Mutating a helical minibinder against a peptidoglycan-binding protein

The starting design is a 63-residue minibinder that lays two helices against a peptidoglycan-binding domain-containing protein from Peribacillus butanolivorans. All structures and binding outcomes here come from computation, not measurement.

Target: MRKVQNQLNKNNVPISVDGIFGSITLKKVKEFQMRRHLNTDRKVGPSTWTALYQTEFPYPGHVIKIGDRGMNVTRIQARLNDAGGSIKVDSIFGLKTQVKVKEFQKKFGLQVDGIVGPETWDILFNYQE

Starting binder: DKEMELFQYEQILMALRREIRKLQRQLEASSSSDERRTLIGMILAKIAIFQYYARKYLALRAQ

Predicted complex (target, then binder):
Amino acid sequence: MRKVQNQLNKNNVPISVDGIFGSITLKKVKEFQMRRHLNTDRKVGPSTWTALYQTEFPYPGHVIKIGDRGMNVTRIQARLNDAGGSIKVDSIFGLKTQVKVKEFQKKFGLQVDGIVGPETWDILFNYQE
Amino acid sequence: DKEMELFQYEQILMALRREIRKLQRQLEASSSSDERRTLIGMILAKIAIFQYYARKYLALRAQ
Repeated sequence: MRKVQNQLNKNNVPISVDGIFGSITLKKVKEFQMRRHLNTDRKVGPSTWTALYQTEFPYPGHVIKIGDRGMNVTRIQARLNDAGGSIKVDSIFGLKTQVKVKEFQKKFGLQVDGIVGPETWDILFNYQE
Repeated sequence: DKEMELFQYEQILMALRREIRKLQRQLEASSSSDERRTLIGMILAKIAIFQYYARKYLALRAQ
């Protein structure tokens, strides 16, 4: 597992064996990669790179799933389209949004349940490229 | 409204982060001193723009 995660980090494709390991590991691996780049070029200081990753887009504190609506659904739909989806951004978590959440979860080694909890949110908004 | 403005800042910040990461990958692959200097300048400029919008976003979110 760790060797596979290290190799996939070169391609910015996170893999999670469990939810806690995946989210924490992604943040730590990204910070480690940023520090390595800083050591190769003196003109970009550590505090500058740290500022790039300090801004998190906070999880709303509750799951978002089929039947939900509102701005957090809009956020999810927009991010799914950035990841290669093609869903209507209508602020309504319908079946098409659920299918795309499941596809995203499978791609990133998350639990494939179509529910946006803290781990799916973190990868959508803090680690998606 | 506030939620729409937050969303717009979020989109700007996430796009800048993607662009900076792309430039970082190009810098990692580059061995040309001129190309590396250009890439570093571009990265620094985009990080400054990111920091500007990040401050506005965080201030709005705190309201």

In the binder's first helix, F7 rests against target M71, T74, R75 and A78, while L13 and M14 cover target F57. Binder E3 and E10 form salt bridges with target R75, as binder R18 does with target D82. The second helix runs past target W49, L52 and T55 to P58. Each step mutates the binder and is compared with the reference, the best design so far.

Step 1, M4I/F50E, ranks far worse, and the model cannot place it reliably. M4 only grazes target M71, but F50, in the second helix, lies against target L52 and T55. Replacing that ring with a charge that is costly to bury seems the likelier problem.

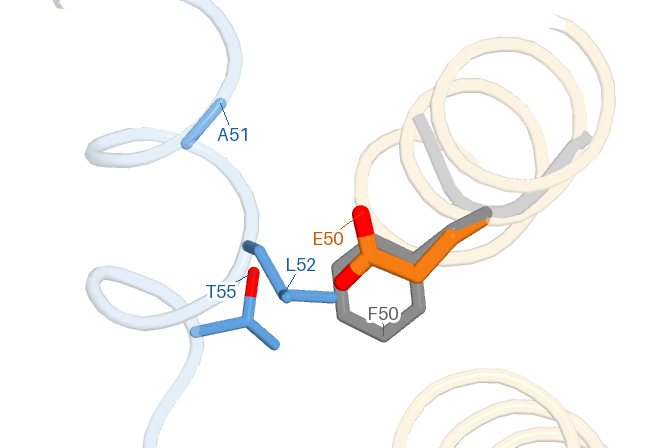
F50E is overlaid on the earlier pose near target A51, L52 and T55, with the old side chain gray, the new one orange and target residues blue. Dashes in these pictures mark polar contacts in a single prediction; the discussion ignores those that don't recur across predictions.

In step 2, R17M/Y57W gives a much poorer predicted binder with no dependable pose. R17 donates hydrogen bonds to the backbone of target L52 and T55, which methionine's side chain cannot do. Tryptophan also adds bulk where Y57 meets target T55 and F57. Either could be responsible.

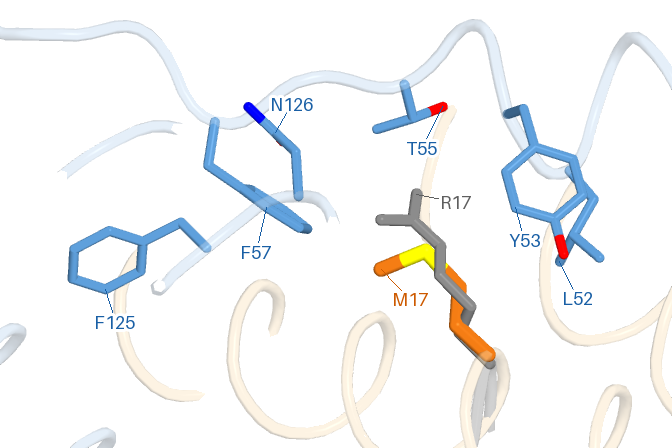
R17M is overlaid on the earlier pose near target L52, Y53, T55 and F57.

E10D/M14Q, step 3, is expected to reduce affinity sharply, and its position is uncertain. Both residues sit on the first helix against target F57. Aspartate may be too short to keep the salt bridge to target R75, and glutamine brings a polar amide to the aromatic patch of target F57 and F125.

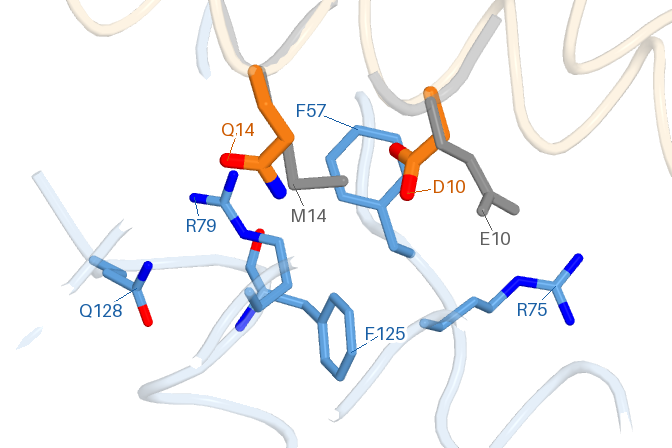
E10D and M14Q are overlaid on the earlier pose near target F57, R75, R79 and F125.

Step 4, R18W/R21K, is predicted to bind far more weakly, without a settled pose. Tryptophan removes a positive charge near target R79 but also gives up the salt bridge to target D82. Lysine keeps the charge of R21, though it may not reproduce its bonds to target Y53 and E129.

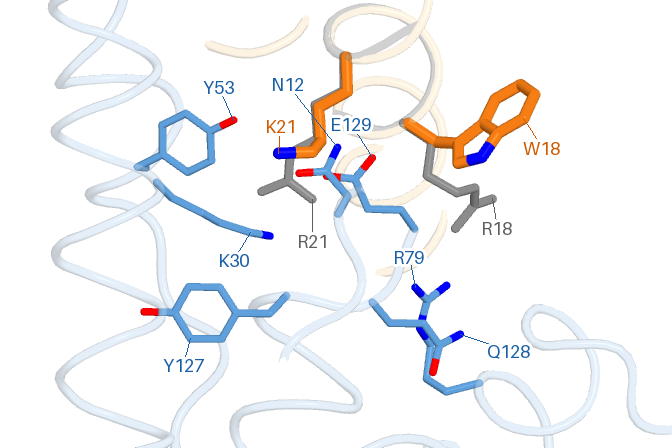
R21K and R18W are overlaid on the earlier pose near target Y53, R79, Q128 and E129.

Step 5, Q24E/L58E, ranks better. Q24 touched target W49 and hydrogen-bonded to target H37; E24 instead lies against target P46, W49 and Y53 and hydrogen-bonds to the tyrosine. L58 only brushed target T55, whereas E58 hydrogen-bonds to it. The binder moves, bringing its I20 from target W49 to Y53 and its I47 onto target L52, while its R17 leaves target L52 and T55. Carboxylates suit hydroxyl partners, which may explain the gain, but neither mutation can be credited alone. Both carry into the new reference.

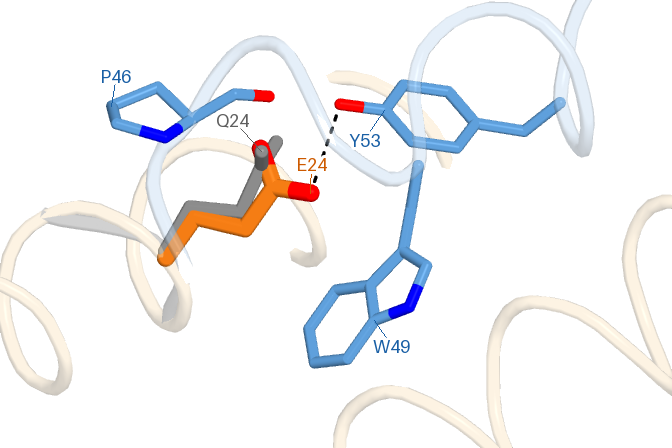
Q24E is shown near target P46, W49 and Y53, with the old binder overlaid on the new pose.

With I43Y/Q51M, step 6 is a much poorer predicted binder and has no reliable placement. I43 leans on target W49, where tyrosine may be too large. Q51 now hydrogen-bonds to the backbone of target L52, a role methionine is poorly equipped for.

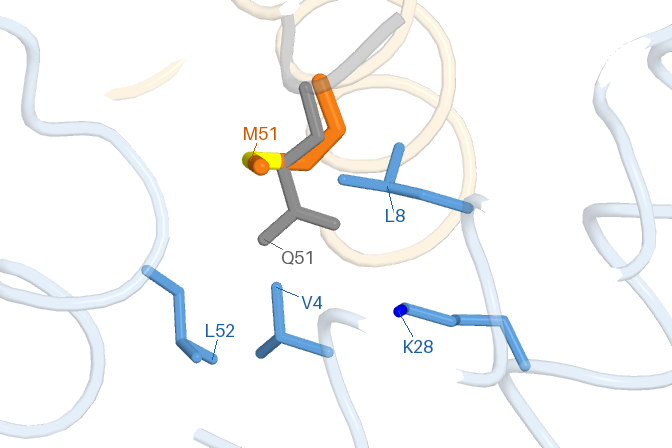
Q51M is overlaid on the earlier pose near target V4, L8, K28 and L52.

A54I/Y57N in step 7 ranks far worse, leaving the pose unresolved. A54 skims target T55, so a branched side chain may crowd it. Asparagine lacks the broad ring that Y57 sets against target F57.

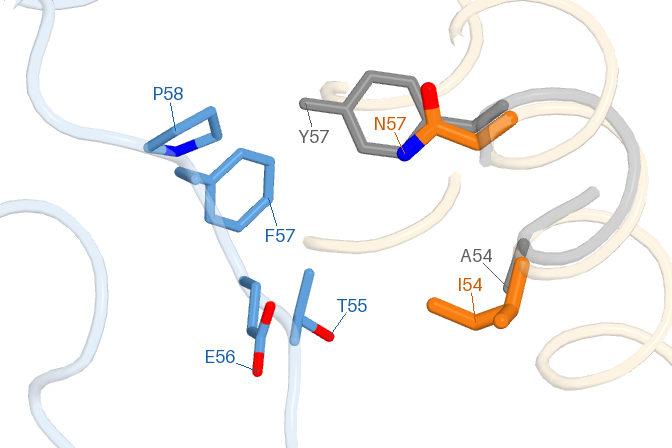
Y57N and A54I are shown near target T55, E56, F57 and P58.

For step 8, L44F/F50T, predicted binding is far weaker. L44 contacted target V29 and F32, while F44 meets target W49. F50 spanned target Y53, Q54 and T55, but the small threonine hardly reaches Y53. The binder is displaced, and its R17, I20 and E24 lose interactions with that tyrosine. New contacts elsewhere apparently do not compensate.

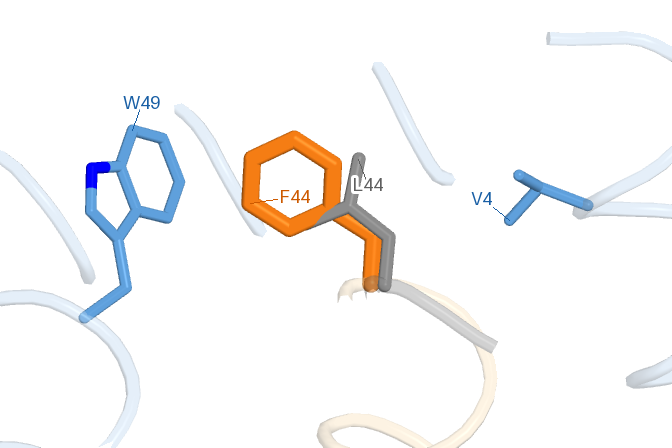
L44F is shown near target V4 and W49, with the old binder overlaid on the new pose.

Step 9, M4Y/Q51W, is expected to reduce affinity greatly, and no clear pose emerges. M4 is peripheral, at the edge of target M71. The more suspect change puts a bulky indole where the amide of Q51 bonds to the backbone of target L52.

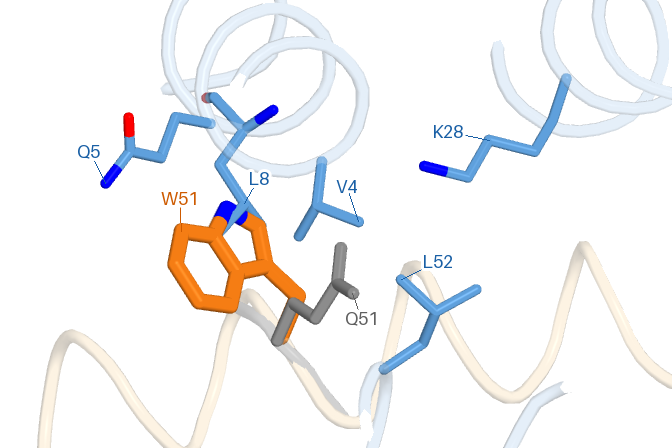
Q51W is overlaid on the earlier pose near target V4, Q5, L8, K28 and L52.

Q11E/R21K makes step 10 a far poorer predicted binder, with uncertain placement. Q11 has only slight contact with target A78, and R21 lies against target Y53. Arginine's flat guanidinium may suit that ring better than lysine does. R21K also appeared in step 4, but neither step isolates it.

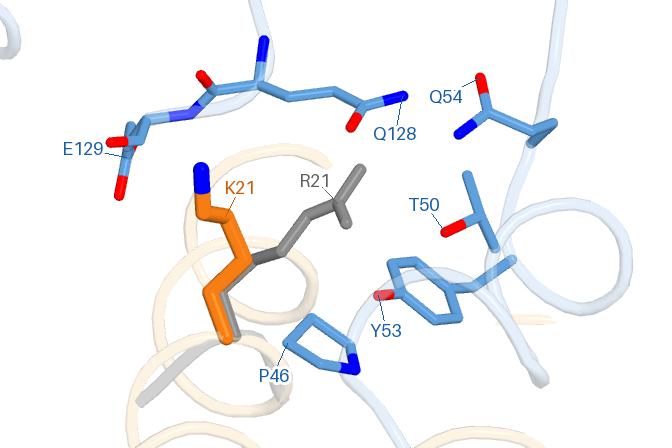
R21K is overlaid on the earlier pose near target Y53, Q54, Q128 and E129.

Step 11, I47M/R55L, ranks far worse and cannot be positioned with confidence. I47 nestles among target W49, L52 and Y53, while R55 has no persistent partner on the target. Methionine is still hydrophobic, so the branched shape of isoleucine may matter here.

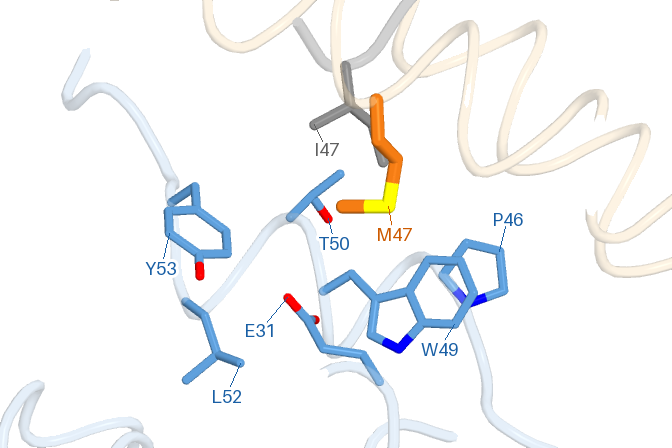
I47M is shown near target W49, T50, L52 and Y53.

In step 12, Q11I/R18L is predicted to bind much more weakly, with no trustworthy pose. Both mutations make a polar stretch of the first helix greasy, beside target A78, R79 and D82. As in step 4, the salt bridge from R18 to target D82 is forfeited, which may outweigh any relief of repulsion from target R79.

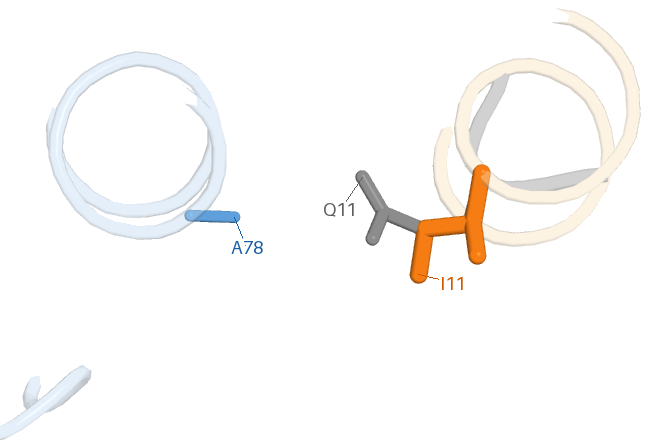
Q11I is overlaid on the earlier pose near target A78.

F7Y/A54R, step 13, ranks far worse, and its placement is unclear. Tyrosine adds a hydroxyl to a ring seated among target M71, T74, R75 and A78, perhaps with no room or partner for it. Arginine, like the isoleucine of step 7, may overfill the space beside target T55.

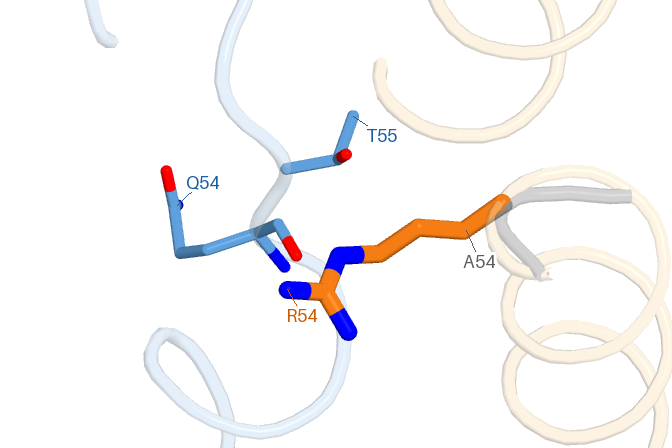
A54R is overlaid on the earlier pose near target Q54 and T55.

Step 14, R17W/I20V, is a much poorer predicted binder and finds no convincing pose. Both reference residues touch target Y53, and R17 also hydrogen-bonds to the backbone of target F125. A rigid indole may fit badly where a flexible, charged chain lay, and valine has less reach toward the tyrosine.

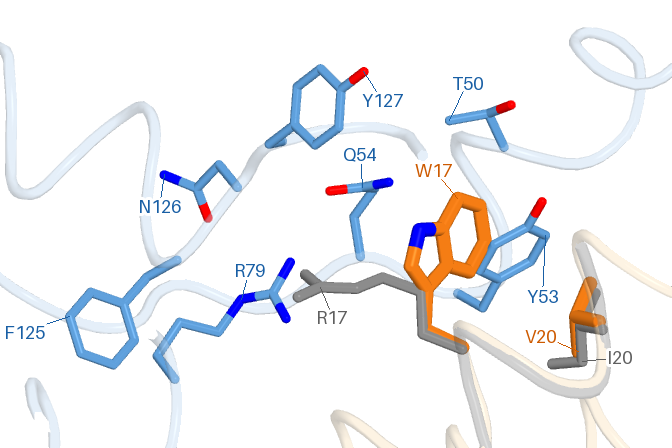
R17W and I20V are overlaid on the earlier pose near target Y53, R79 and F125.

Step 15, I47L/Y57G, is expected to reduce affinity steeply. L47 only brushes target L38 and L52, losing the fit of I47 against target W49 and Y53. G57 loses target F57, and glycine also tends to destabilize helices. The binder settles differently, with its R17 and I20 off target Y53, so the whole arrangement seems to suffer.

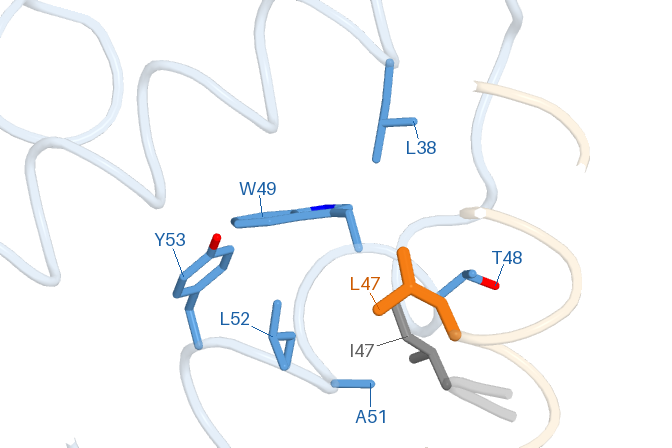
I47L is shown near target L38, W49, L52 and Y53.

F50Y/E58K in step 16 ranks about the same. Y50 keeps a ring against target Y53 and hydrogen-bonds to its backbone and to target T55. K58 loses the hydrogen bond that E58 made to that threonine. The effects may cancel, or both may be small. The reference is unchanged.

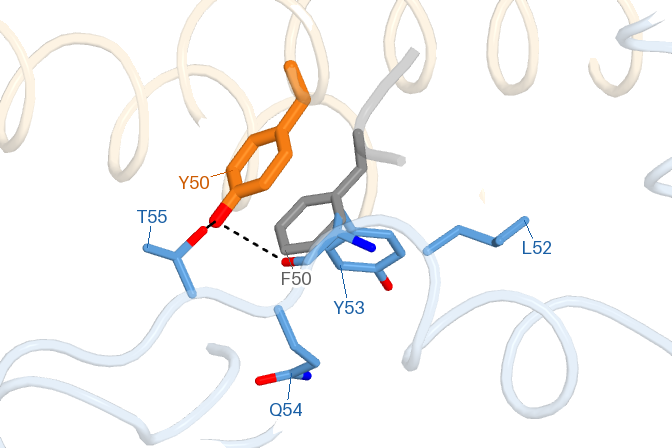
F50Y is shown near target L52, Y53, Q54 and T55.

Step 17, I40L/F50L, is predicted to bind far more weakly. L40 keeps little of the contact I40 had with target W49, and L50 holds target Y53 but loses Q54 and T55. As in step 8, the binder moves and its R17, I20 and E24 lose interactions with target Y53. The repeat suggests that a ring at position 50 helps hold the pose.

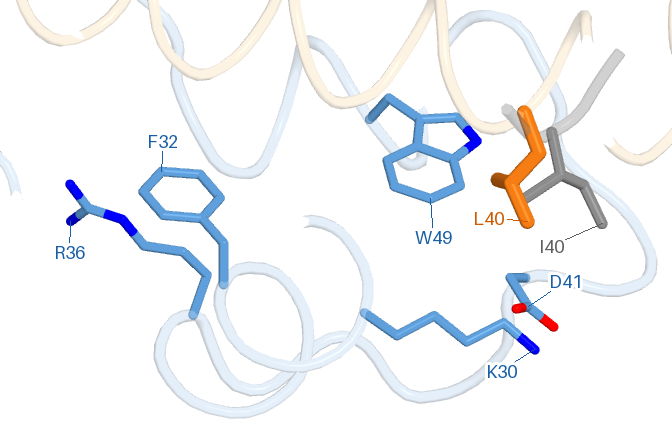
I40L is shown near target K30, F32, R36, D41 and W49.

With E3A/E24D, step 18 ranks far worse and lacks a reliable pose. Alanine removes the salt bridge from E3 to target R75. Aspartate keeps the charge of E24 but may fall short of the hydroxyl of target Y53.

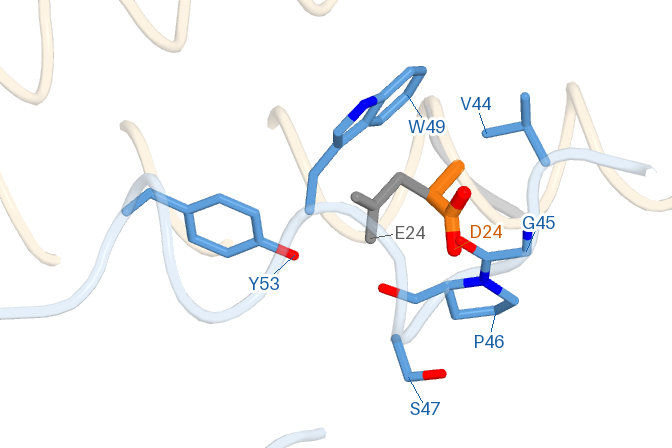
E24D is overlaid on the earlier pose near target P46, S47, W49 and Y53.

Step 19, M14F/R17K, is a better predicted binder. F14 meets the same target residues as M14, namely F57, R79 and F125, and its ring may fill this aromatic patch more fully. K17 stays against target Y53. It loses the hydrogen bond to the backbone of target F125, but also the close approach to positively charged target R79. The binder adjusts its position, and the two contributions cannot be separated. Both mutations are kept.

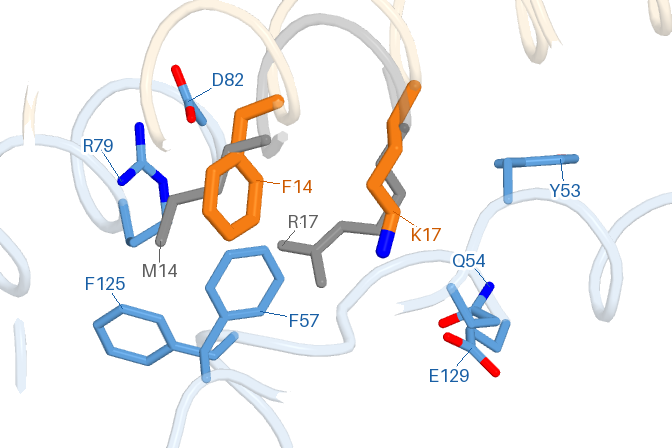
R17K and M14F are shown near target Y53, F57, R79 and F125.

The best design overall carries M14F/R17K/Q24E/L58E. It ranks far better than the start, and its interface is predicted with confidence.

Final binder: DKEMELFQYEQILFALKREIRKLERQLEASSSSDERRTLIGMILAKIAIFQYYARKYEALRAQ

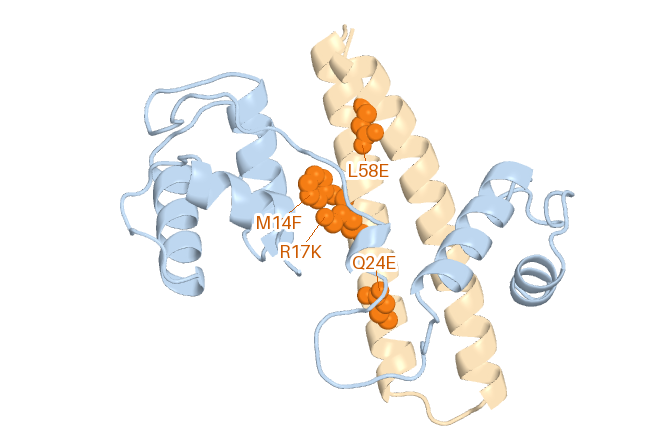
The final complex shows the target in pale blue, the binder in pale orange and the side chains that differ from the start as orange spheres.

Since mutations came in pairs, the preferences at single positions are inferences. The predictions favor a binder that surrounds target Y53 with K17, I20, R21, E24, I47 and an aromatic ring, phenylalanine or tyrosine, at position 50. They favor isoleucines at binder positions 40, 43 and 47 against target W49. Target F57 is best served by hydrophobic cover from binder L13, F14 and Y57, and the patch around target M71 and A78 by binder F7.

Around these, the predictions favor polar side chains long enough to reach their partners: binder E3 and E10 for target R75, binder R18 for target D82, and binder Q51 for the backbone of target L52. Target T55 can be met by binder E58 or, in the step that paired it with K58, by Y50. Changes to avoid include shortening glutamates 10 and 24, removing the rings at 50 and 57, enlarging A54, and putting hydrophobic residues at 17, 18 or 51. Even swaps between similar aliphatic residues facing target W49 appear only in designs predicted to bind far more weakly.